The target was an Hpt domain-containing protein from Salipiger marinus.

Target sequence: MAIKKYPEDLSGAKSELYEQDHVTPDFALRDSVSRDIFDPEIFEELRELFGEDRTRLALEELSSCLQDSFPNVAPEDLDRDQIFRRAHFLVARAGLMGFTALRDTCVDLQHACAKGSPFGKEYSRTLETTTATRNAIASLL

Starting nanobody (VHH), numbered sequentially along the chain: DVQLVESGGGLVQPGGSLRLSCAASESLSKFRFMAWYRQGPGEQRELVAVINSRDDTLYADSVKGRFTISRDNAKNMVYLLMSNLRPEDTAVYYCNRSRTGPWGQGTQVTVSS

Predicted complex (target, then binder):
């Protein structure tokens, strides 16, 4: 998978600096996709930066990444540190592309993993949001 | 429209470093994205790096691990720190909010021995 995710700001320590108390804007949806899943205004602005071909590649890469990130197994069988790193990686990608539900779910999941608290509720929500996000990506392709 | 002025380019040897600057005429906090593009001789302009208002970043494959985009909202500045430069990095570098412009004059980076 050829995903662009450098530089040093990908260190695990920087994940604690995300603006968890910062209010993100809500944008009205203009198509059939729920605004909780997808913000078309953010996505269109990113598409203007990337152009059509790079945008398609980024969507395909995100969908492929989601297919592999969160296995459908019992939470007690999961590696907490691995799940934290996967969620952390997805926060930036989802946020940049306007998949706000995925971003918020991954923020909650990484937070629960970092605290050492049970994370089964957050994980179940992530599985559902992953499916919804992949469906939204398919409708954009 | 926001005015964007690029600076910091120059002539460097392979393996060298440069820091490019982009001065914005308006507060950067008003913009969801800022990006650096470059255009080499005879080539199309290409995206190099993007940063959003939460400092999330993404880079082209050709520059990963060598370039770092950052911003300073208090100074209305966007930066591109370029390390381990190669001849194929020779280009005019532009900052922008959009790949369609309007474009500033850019700043020339030339990597040659």
């Amino acid at each position: 998978m050829a995903i662009k995710k450098y530089p040093e700001d990908l260190s695990g320590a920087k994940s604690e600096l995300y603006e968890q108390d910062h209010v993100t804007p809500d944008f009205a949806l203009r198509d059939s996709v729920s605004r909780d899943i997808f913000d078309p205004e953010i996505f269109e602005e990113l598409r203007e930066l990337f152009g059509e071909d790079r945008t398609r590649l980024a969507l395909e890469e995100l969908s492929s990444c989601l297919q592999d990130s969160f296995p459908n197994v019992a939470p007690e069988d999961l590696d907490r540190d691995q799940i934290f790193r996967r969620a952390h990686f997805l926060v930036a990608r989802a946020g940049l592309m306007g998949f706000t539900a995925l971003r918020d779910t991954c923020v909650d999941l990484q937070h629960a993993c970092a605290k050492g608290s049970p994370f089964g509720k957050e994980y179940s929500r992530t599985l559902e949001t992953t499916t919804a996000t992949r469906n939204a990506i398919a409708s954009l392709l | 429209d926001v005015q964007l002025v690029e600076s910091g380019g120059g002539l460097v040897q392979p393996g060298g470093s440069l820091r490019l600057s982009c001065a914005a005429s308006e507060s950067l906090s008003k913009f969801r994205f800022m990006a650096w593009y470059r255009q080499g001789p005879g080539e199309q302009r290409e995206l190099v790096a993007v940063i959003n208002s939460r400092d999330d970043t993404l880079y082209a494959d050709s520059v990963k691990g060598r370039f770092t985009i950052s911003r300073d909202n208090a100074k209305n500045m966007v930066y591109l720190l370029m390390s381990n430069l190669r001849p194929e990095d020779t280009a005019v570098y532009y900052c922008n909010r959009s790949r369609t412009g309007p474009w500033g004059q850019g700043t020339q980076v030339t990597v040659s021995s």

Every structure described here, and every gain, loss or tie in binding, was computed rather than measured.

## Design 1: D56G

Engineered into the starting nanobody, which served as the first template, D56G loosened predicted binding. Asp56 in CDR2 had rested against the target's Ala92 and Leu96, and with glycine no reliable pose emerged. The lost side chain or the added backbone flexibility may have been responsible.

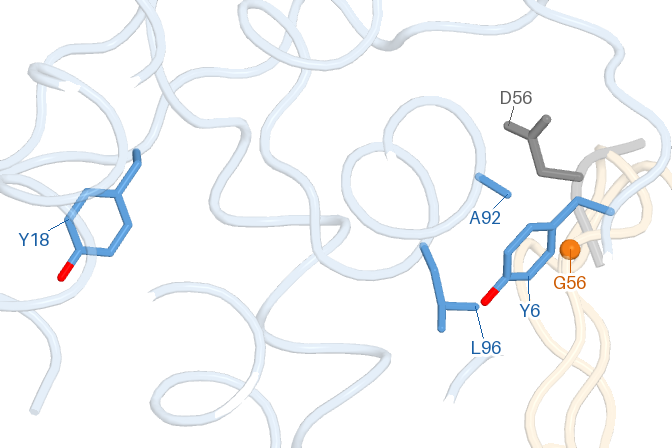
D56G near target Ala92 and Leu96, with the old side chain in gray, the new in orange and target residues in blue. These views use one predicted model apiece and draw its polar contacts as dashes; the text counts only contacts that most of the models share.

## Design 2: D56T

D56T yielded a binder predicted to equal the template, which was retained. Threonine kept the contacts with target Ala92 and Leu96. In a shifted pose, binder Val50 reached target Phe50 and binder Arg99 gained a hydrogen bond to the backbone of target Glu48. Position 56 apparently needed a side chain more than a charge.

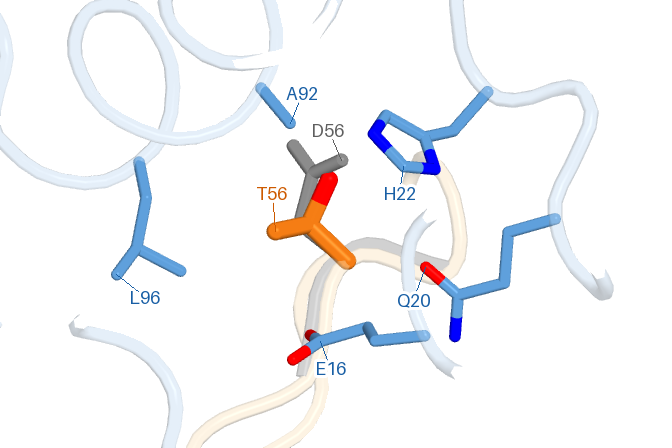
D56T with target Ala92 and Leu96, the old binder superimposed on the new pose.

## Design 3: R32H+R99F

Against the template, R32H+R99F was predicted to be far worse. Arg32 in CDR1 had lain against target Ile42 and formed a salt bridge with Glu45. Arg99 in CDR3 had contacted target Glu48, Leu49 and Gly51, with a backbone hydrogen bond to Glu48. No dependable pose remained. Removing two positive charges beside acidic residues was a plausible cause, but the substitutions could not be judged separately.

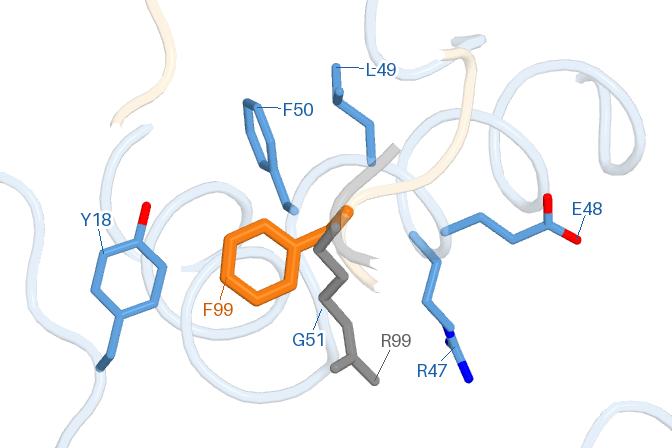
R99F beside target Glu48, Leu49 and Gly51.

## Design 4: R97G

Introducing R97G greatly weakened predicted binding. Arg97 in CDR3 had only grazed target Leu49, yet the glycine variant could not be placed with confidence. So small a contact did not explain the loss, and the arginine may instead have supported the loop's shape.

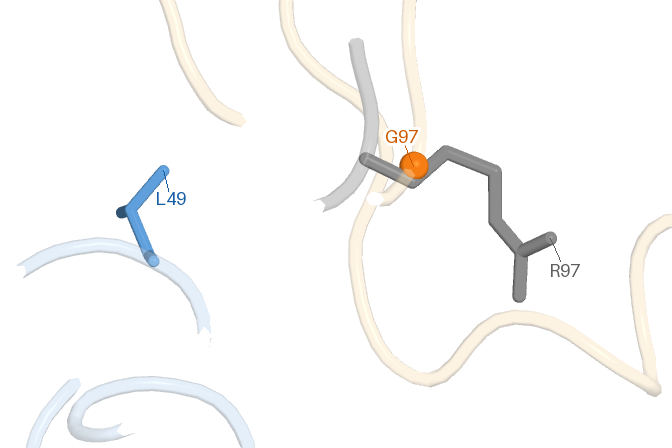
R97G near target Leu49.

## Design 5: R97Y

R97Y, applied to the same template, gave a looser binder in the model. Tyrosine brushed target Leu49 as arginine had, while the pose moved and binder Arg32 gained a salt bridge with target Glu41. These contacts did not account for the decline, although both replacements suggested that bulk supplied only part of what Arg97 offered.

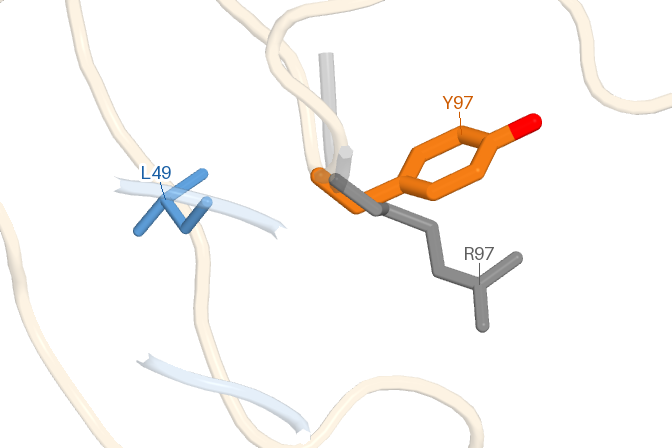
R97Y near target Leu49.

## Design 6: D56V

D56V was computed to be about equivalent to the template and was not adopted. Valine still lay against target Ala92 and Leu96, though the pose shifted and binder Leu58 lost contact with target Arg93. Acidic, polar and nonpolar side chains had now all served at this small hydrophobic patch, whereas glycine had not.

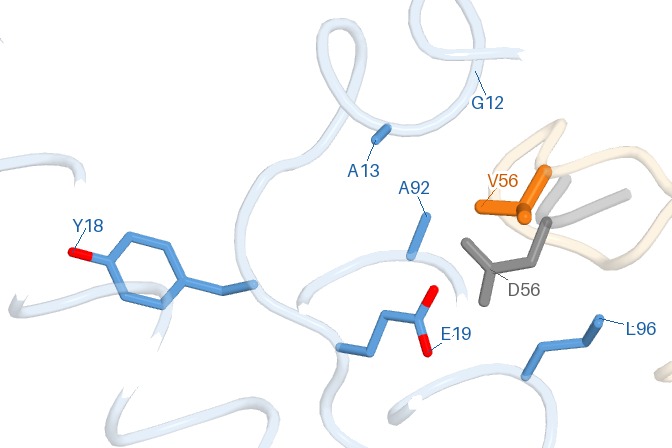
D56V beside target Ala92 and Leu96.

## Design 7: T57A

Built into the template, T57A greatly tightened predicted binding, and this design became the new template. Thr57 in CDR2 had scarcely reached target Leu96, and alanine made only glancing contact with Ala92 and Leu96. The pose shifted, however, bringing binder Phe33 onto target Ile42 and binder Asp56 onto target Arg103. The benefit was probably indirect: removing the β-branched threonine may have let the nanobody settle differently.

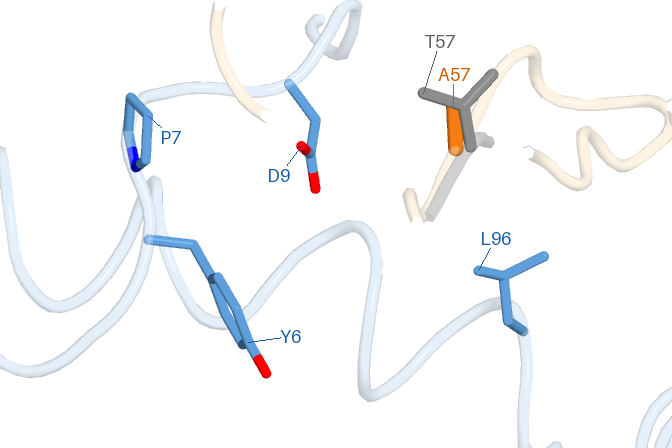
T57A with target Leu96, Tyr6, Pro7 and Asp9.

## Design 8: S98A

S98A yielded a binder expected to be looser than the T57A template. Serine and alanine at this CDR3 position both had only marginal contact with target Leu49. The pose moved, but no change in contacts explained the loss.

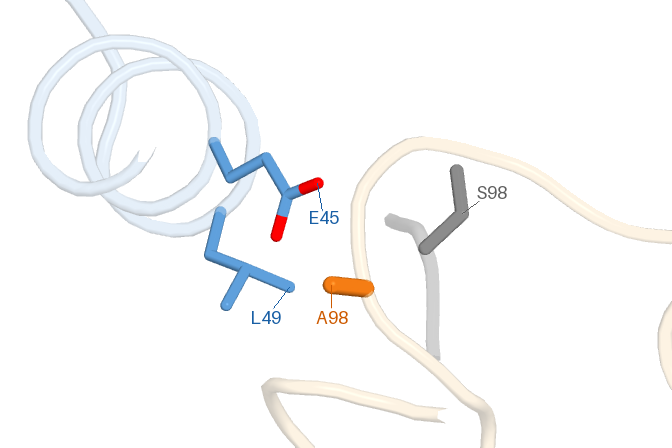
S98A with target Glu45 and Leu49, the old binder superimposed on the new pose.

## Design 9: R99K

Compared with the template, R99K was predicted to be worse. Arg99 had stretched across target Glu48, Leu49 and Gly51 at the end of a helix. In a shifted pose, lysine made a backbone hydrogen bond with Glu48 but lost that packing. Positive charge alone was apparently no replacement for arginine's reach and broad guanidinium group.

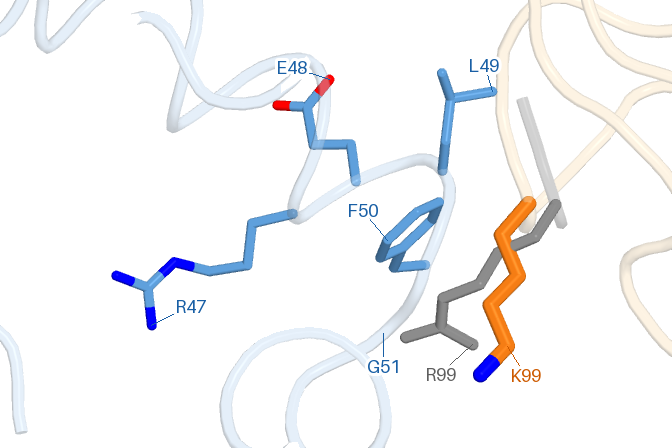
R99K beside target Glu48, Leu49 and Gly51.

## Design 10: F33W+N52V

Engineered together, F33W+N52V sharply loosened predicted binding. Phe33 in CDR1 had contacted target Ile42, Glu45, Leu46, Leu49 and Leu96, and Asn52 in CDR2 had also met Leu96. The double variant had no reliable pose. The larger indole may have crowded the interface, or valine may have disturbed CDR2, but neither substitution was isolated.

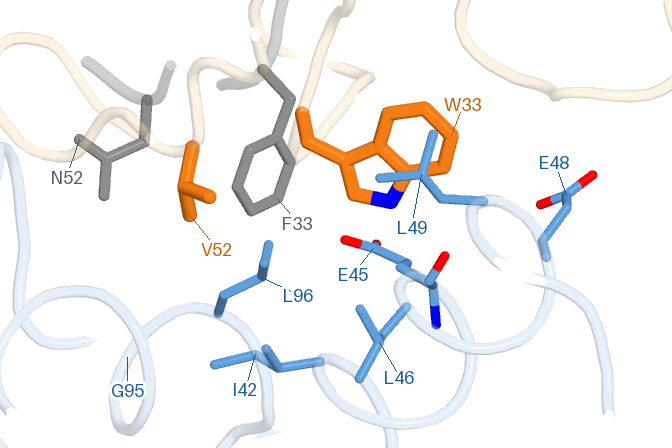
F33W+N52V with target Ile42, Glu45, Leu46, Leu49 and Leu96.

## Design 11: L58V

L58V produced a binder modelled as comparable to the template, which stayed in place. Valine kept this CDR2 position's contacts with target Arg93 and Leu96 and added Ala92. Elsewhere, binder Leu47 reached target Arg54, while binder Val50 and Asp56 lost contact with Leu96. The gains and losses appeared to cancel.

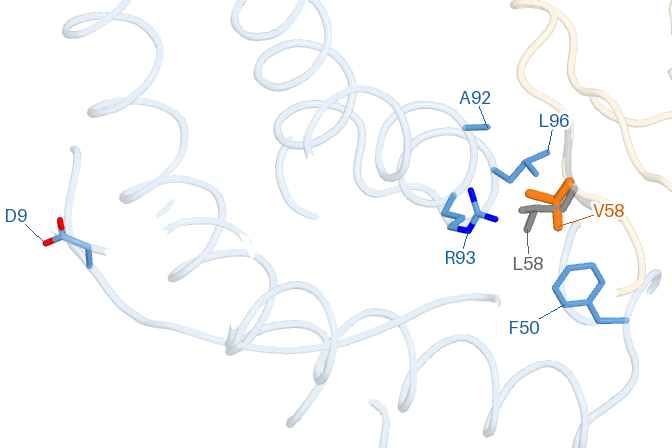
L58V beside target Ala92, Arg93 and Leu96.

## Design 12: R99Q

Relative to the template, R99Q came out worse in the prediction. The pose shifted, and glutamine retained contact with target Leu49 while losing Glu48 and Gly51. Shorter and uncharged, it seemed, like lysine, unable to cover the surface that arginine had spanned.

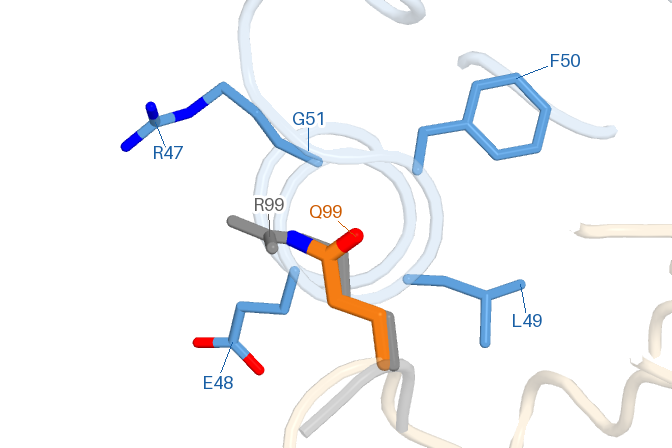
R99Q beside target Glu48, Leu49 and Gly51.

## Design 13: D55E

Introducing D55E preserved predicted binding, and the template was unchanged. Neither aspartate nor glutamate at this CDR2 position made a lasting contact with the target. Although the pose moved, lengthening the acidic side chain apparently brought no partner within reach.

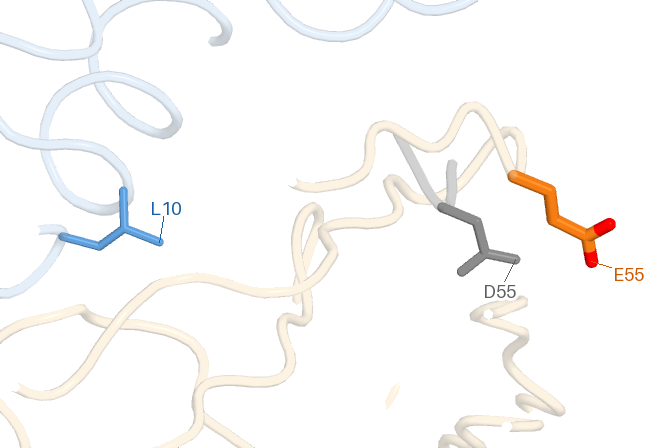
D55E with target Leu10.

## Design 14: F33N

F33N, applied to the template, yielded a tighter predicted binder and was carried forward alongside T57A. Phenylalanine had touched target Ile42, Glu45, Leu46, Leu49 and Leu96, whereas asparagine kept only Leu49. The pose shifted, and framework residue Leu47 of the binder gained contact with target Arg54. The local contacts did not explain the gain, but a smaller side chain may have let the surrounding surfaces fit together better.

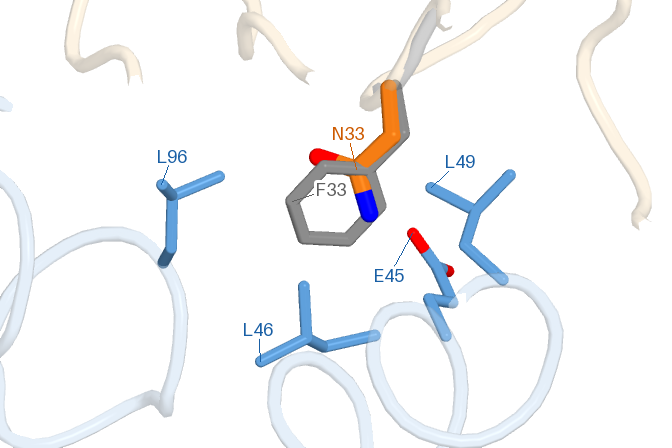
F33N with target Glu45, Leu46, Leu49 and Leu96, the old binder superimposed on the new pose.

## Design 15: S98A

Against the template now carrying F33N+T57A, S98A was predicted to be about equivalent and was not kept. Both side chains only skimmed target Glu48 and Leu49, although binder Arg99 lost its packing against Glu48. The same substitution had been unfavorable earlier, so its effect seemed to depend on the surrounding sequence and pose.

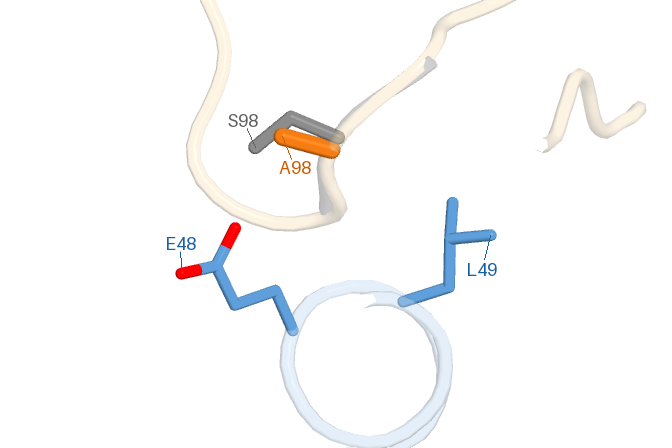
S98A near target Glu48 and Leu49.

## Design 16: R99K

Engineered into this later template, R99K greatly loosened predicted binding. In a shifted pose, lysine formed a backbone hydrogen bond with target Glu48 and touched Leu49, but lacked arginine's packing against Glu48 and Gly51. Lysine had now fallen short in two backgrounds, reinforcing the inference that shape mattered here beyond charge.

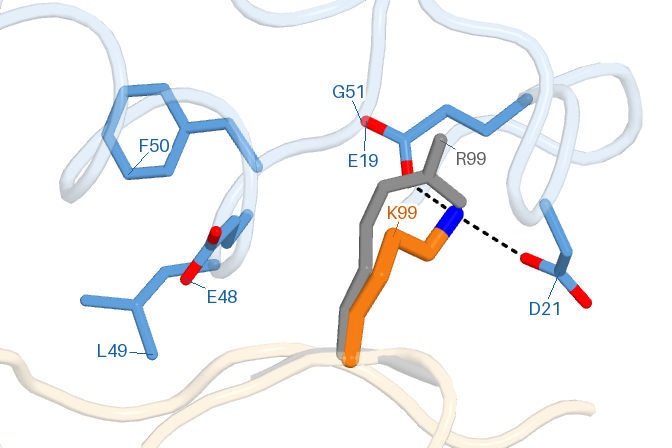
R99K with target Glu48, Leu49 and Gly51, the old binder superimposed on the new pose.

## Design 17: A57Q

A57Q gave a binder expected to match the template, and alanine was retained. Glutamine made the same faint contacts with target Ala92 and Leu96. Since this larger residue was tolerated, the earlier gain at position 57 probably reflected the removal of threonine rather than a need for a small side chain.

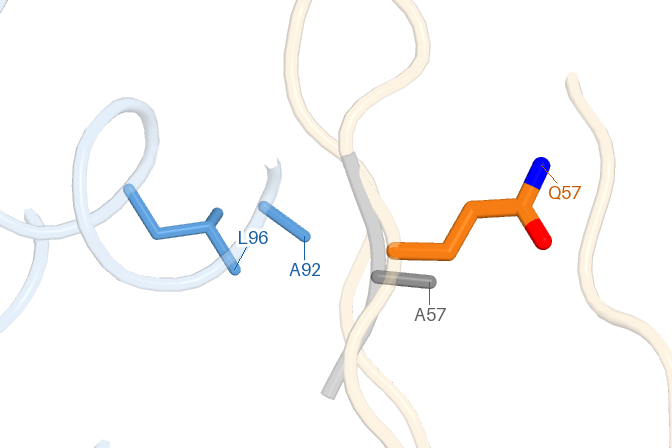
A57Q near target Ala92 and Leu96.

## Design 18: L58D+G101A

Set against the template, L58D+G101A was predicted to be better and was adopted. Leu58 had rested on target Arg93 and Leu96, whereas aspartate formed salt bridges with target Arg54 and Arg93. Binder Leu47 lost its contact with target Arg54. Position 101 in CDR3 had no steady target contact as either glycine or alanine. Charge pairing offered the more visible explanation, but an effect of Ala101 on the loop could not be excluded.

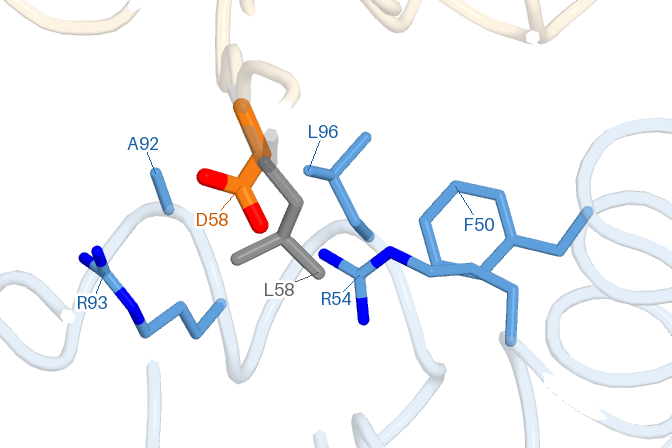
L58D with target Arg54, Arg93 and Leu96.

## The resulting nanobody

The best design carried F33N+T57A+L58D+G101A. It was predicted to bind far better than the starting nanobody, and its interface was modelled with confidence.

Final sequence: DVQLVESGGGLVQPGGSLRLSCAASESLSKFRNMAWYRQGPGEQRELVAVINSRDDADYADSVKGRFTISRDNAKNMVYLLMSNLRPEDTAVYYCNRSRTAPWGQGTQVTVSS

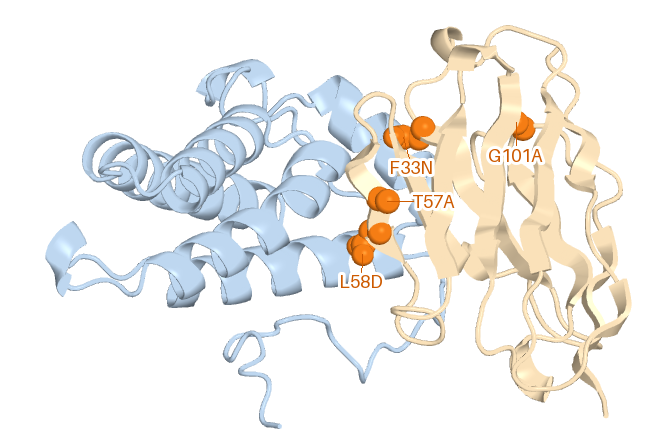
The final complex, with the target in pale blue, the binder in pale orange and the side chains that differ from the start as orange spheres.

## What the predictions favored

The predictions favored a binder that covered the target's hydrophobic Leu49, Phe50 and Leu96 and matched the charges on either side. In the center, binder Asn33 and Tyr37 met Leu49, with Tyr37 also hydrogen-bonding to its backbone. Binder Leu47 and Val50 covered Phe50, while Val50 and Asn52 met Leu96. Asparagine was preferred to phenylalanine at position 33, despite touching less of the target.

On the acidic side, binder Arg32 paired with target Glu45, and binder Arg99 lay across Glu48, Leu49 and Gly51. Arginine was preferred at position 99, and also at the barely contacting position 97. On the basic side, binder Asp58 paired with target Arg54 and Arg93, although its gain came together with G101A. Binder Asp56 paired with target Arg103, and binder Arg54 with target Asp104. Position 56 had also accepted threonine or valine in the starting background. Two like-charge approaches remained unexplored: binder Arg54 near target Arg103, and binder Lys64 near target Arg93.

The predictions argued against glycine at position 56, threonine at 57, glycine or tyrosine at 97, lysine or glutamine at 99, and the pairs R32H+R99F and F33W+N52V. They favored keeping both CDR3 arginines, placing alanine or glutamine at position 57, and presenting acidic CDR2 side chains to the target's arginines.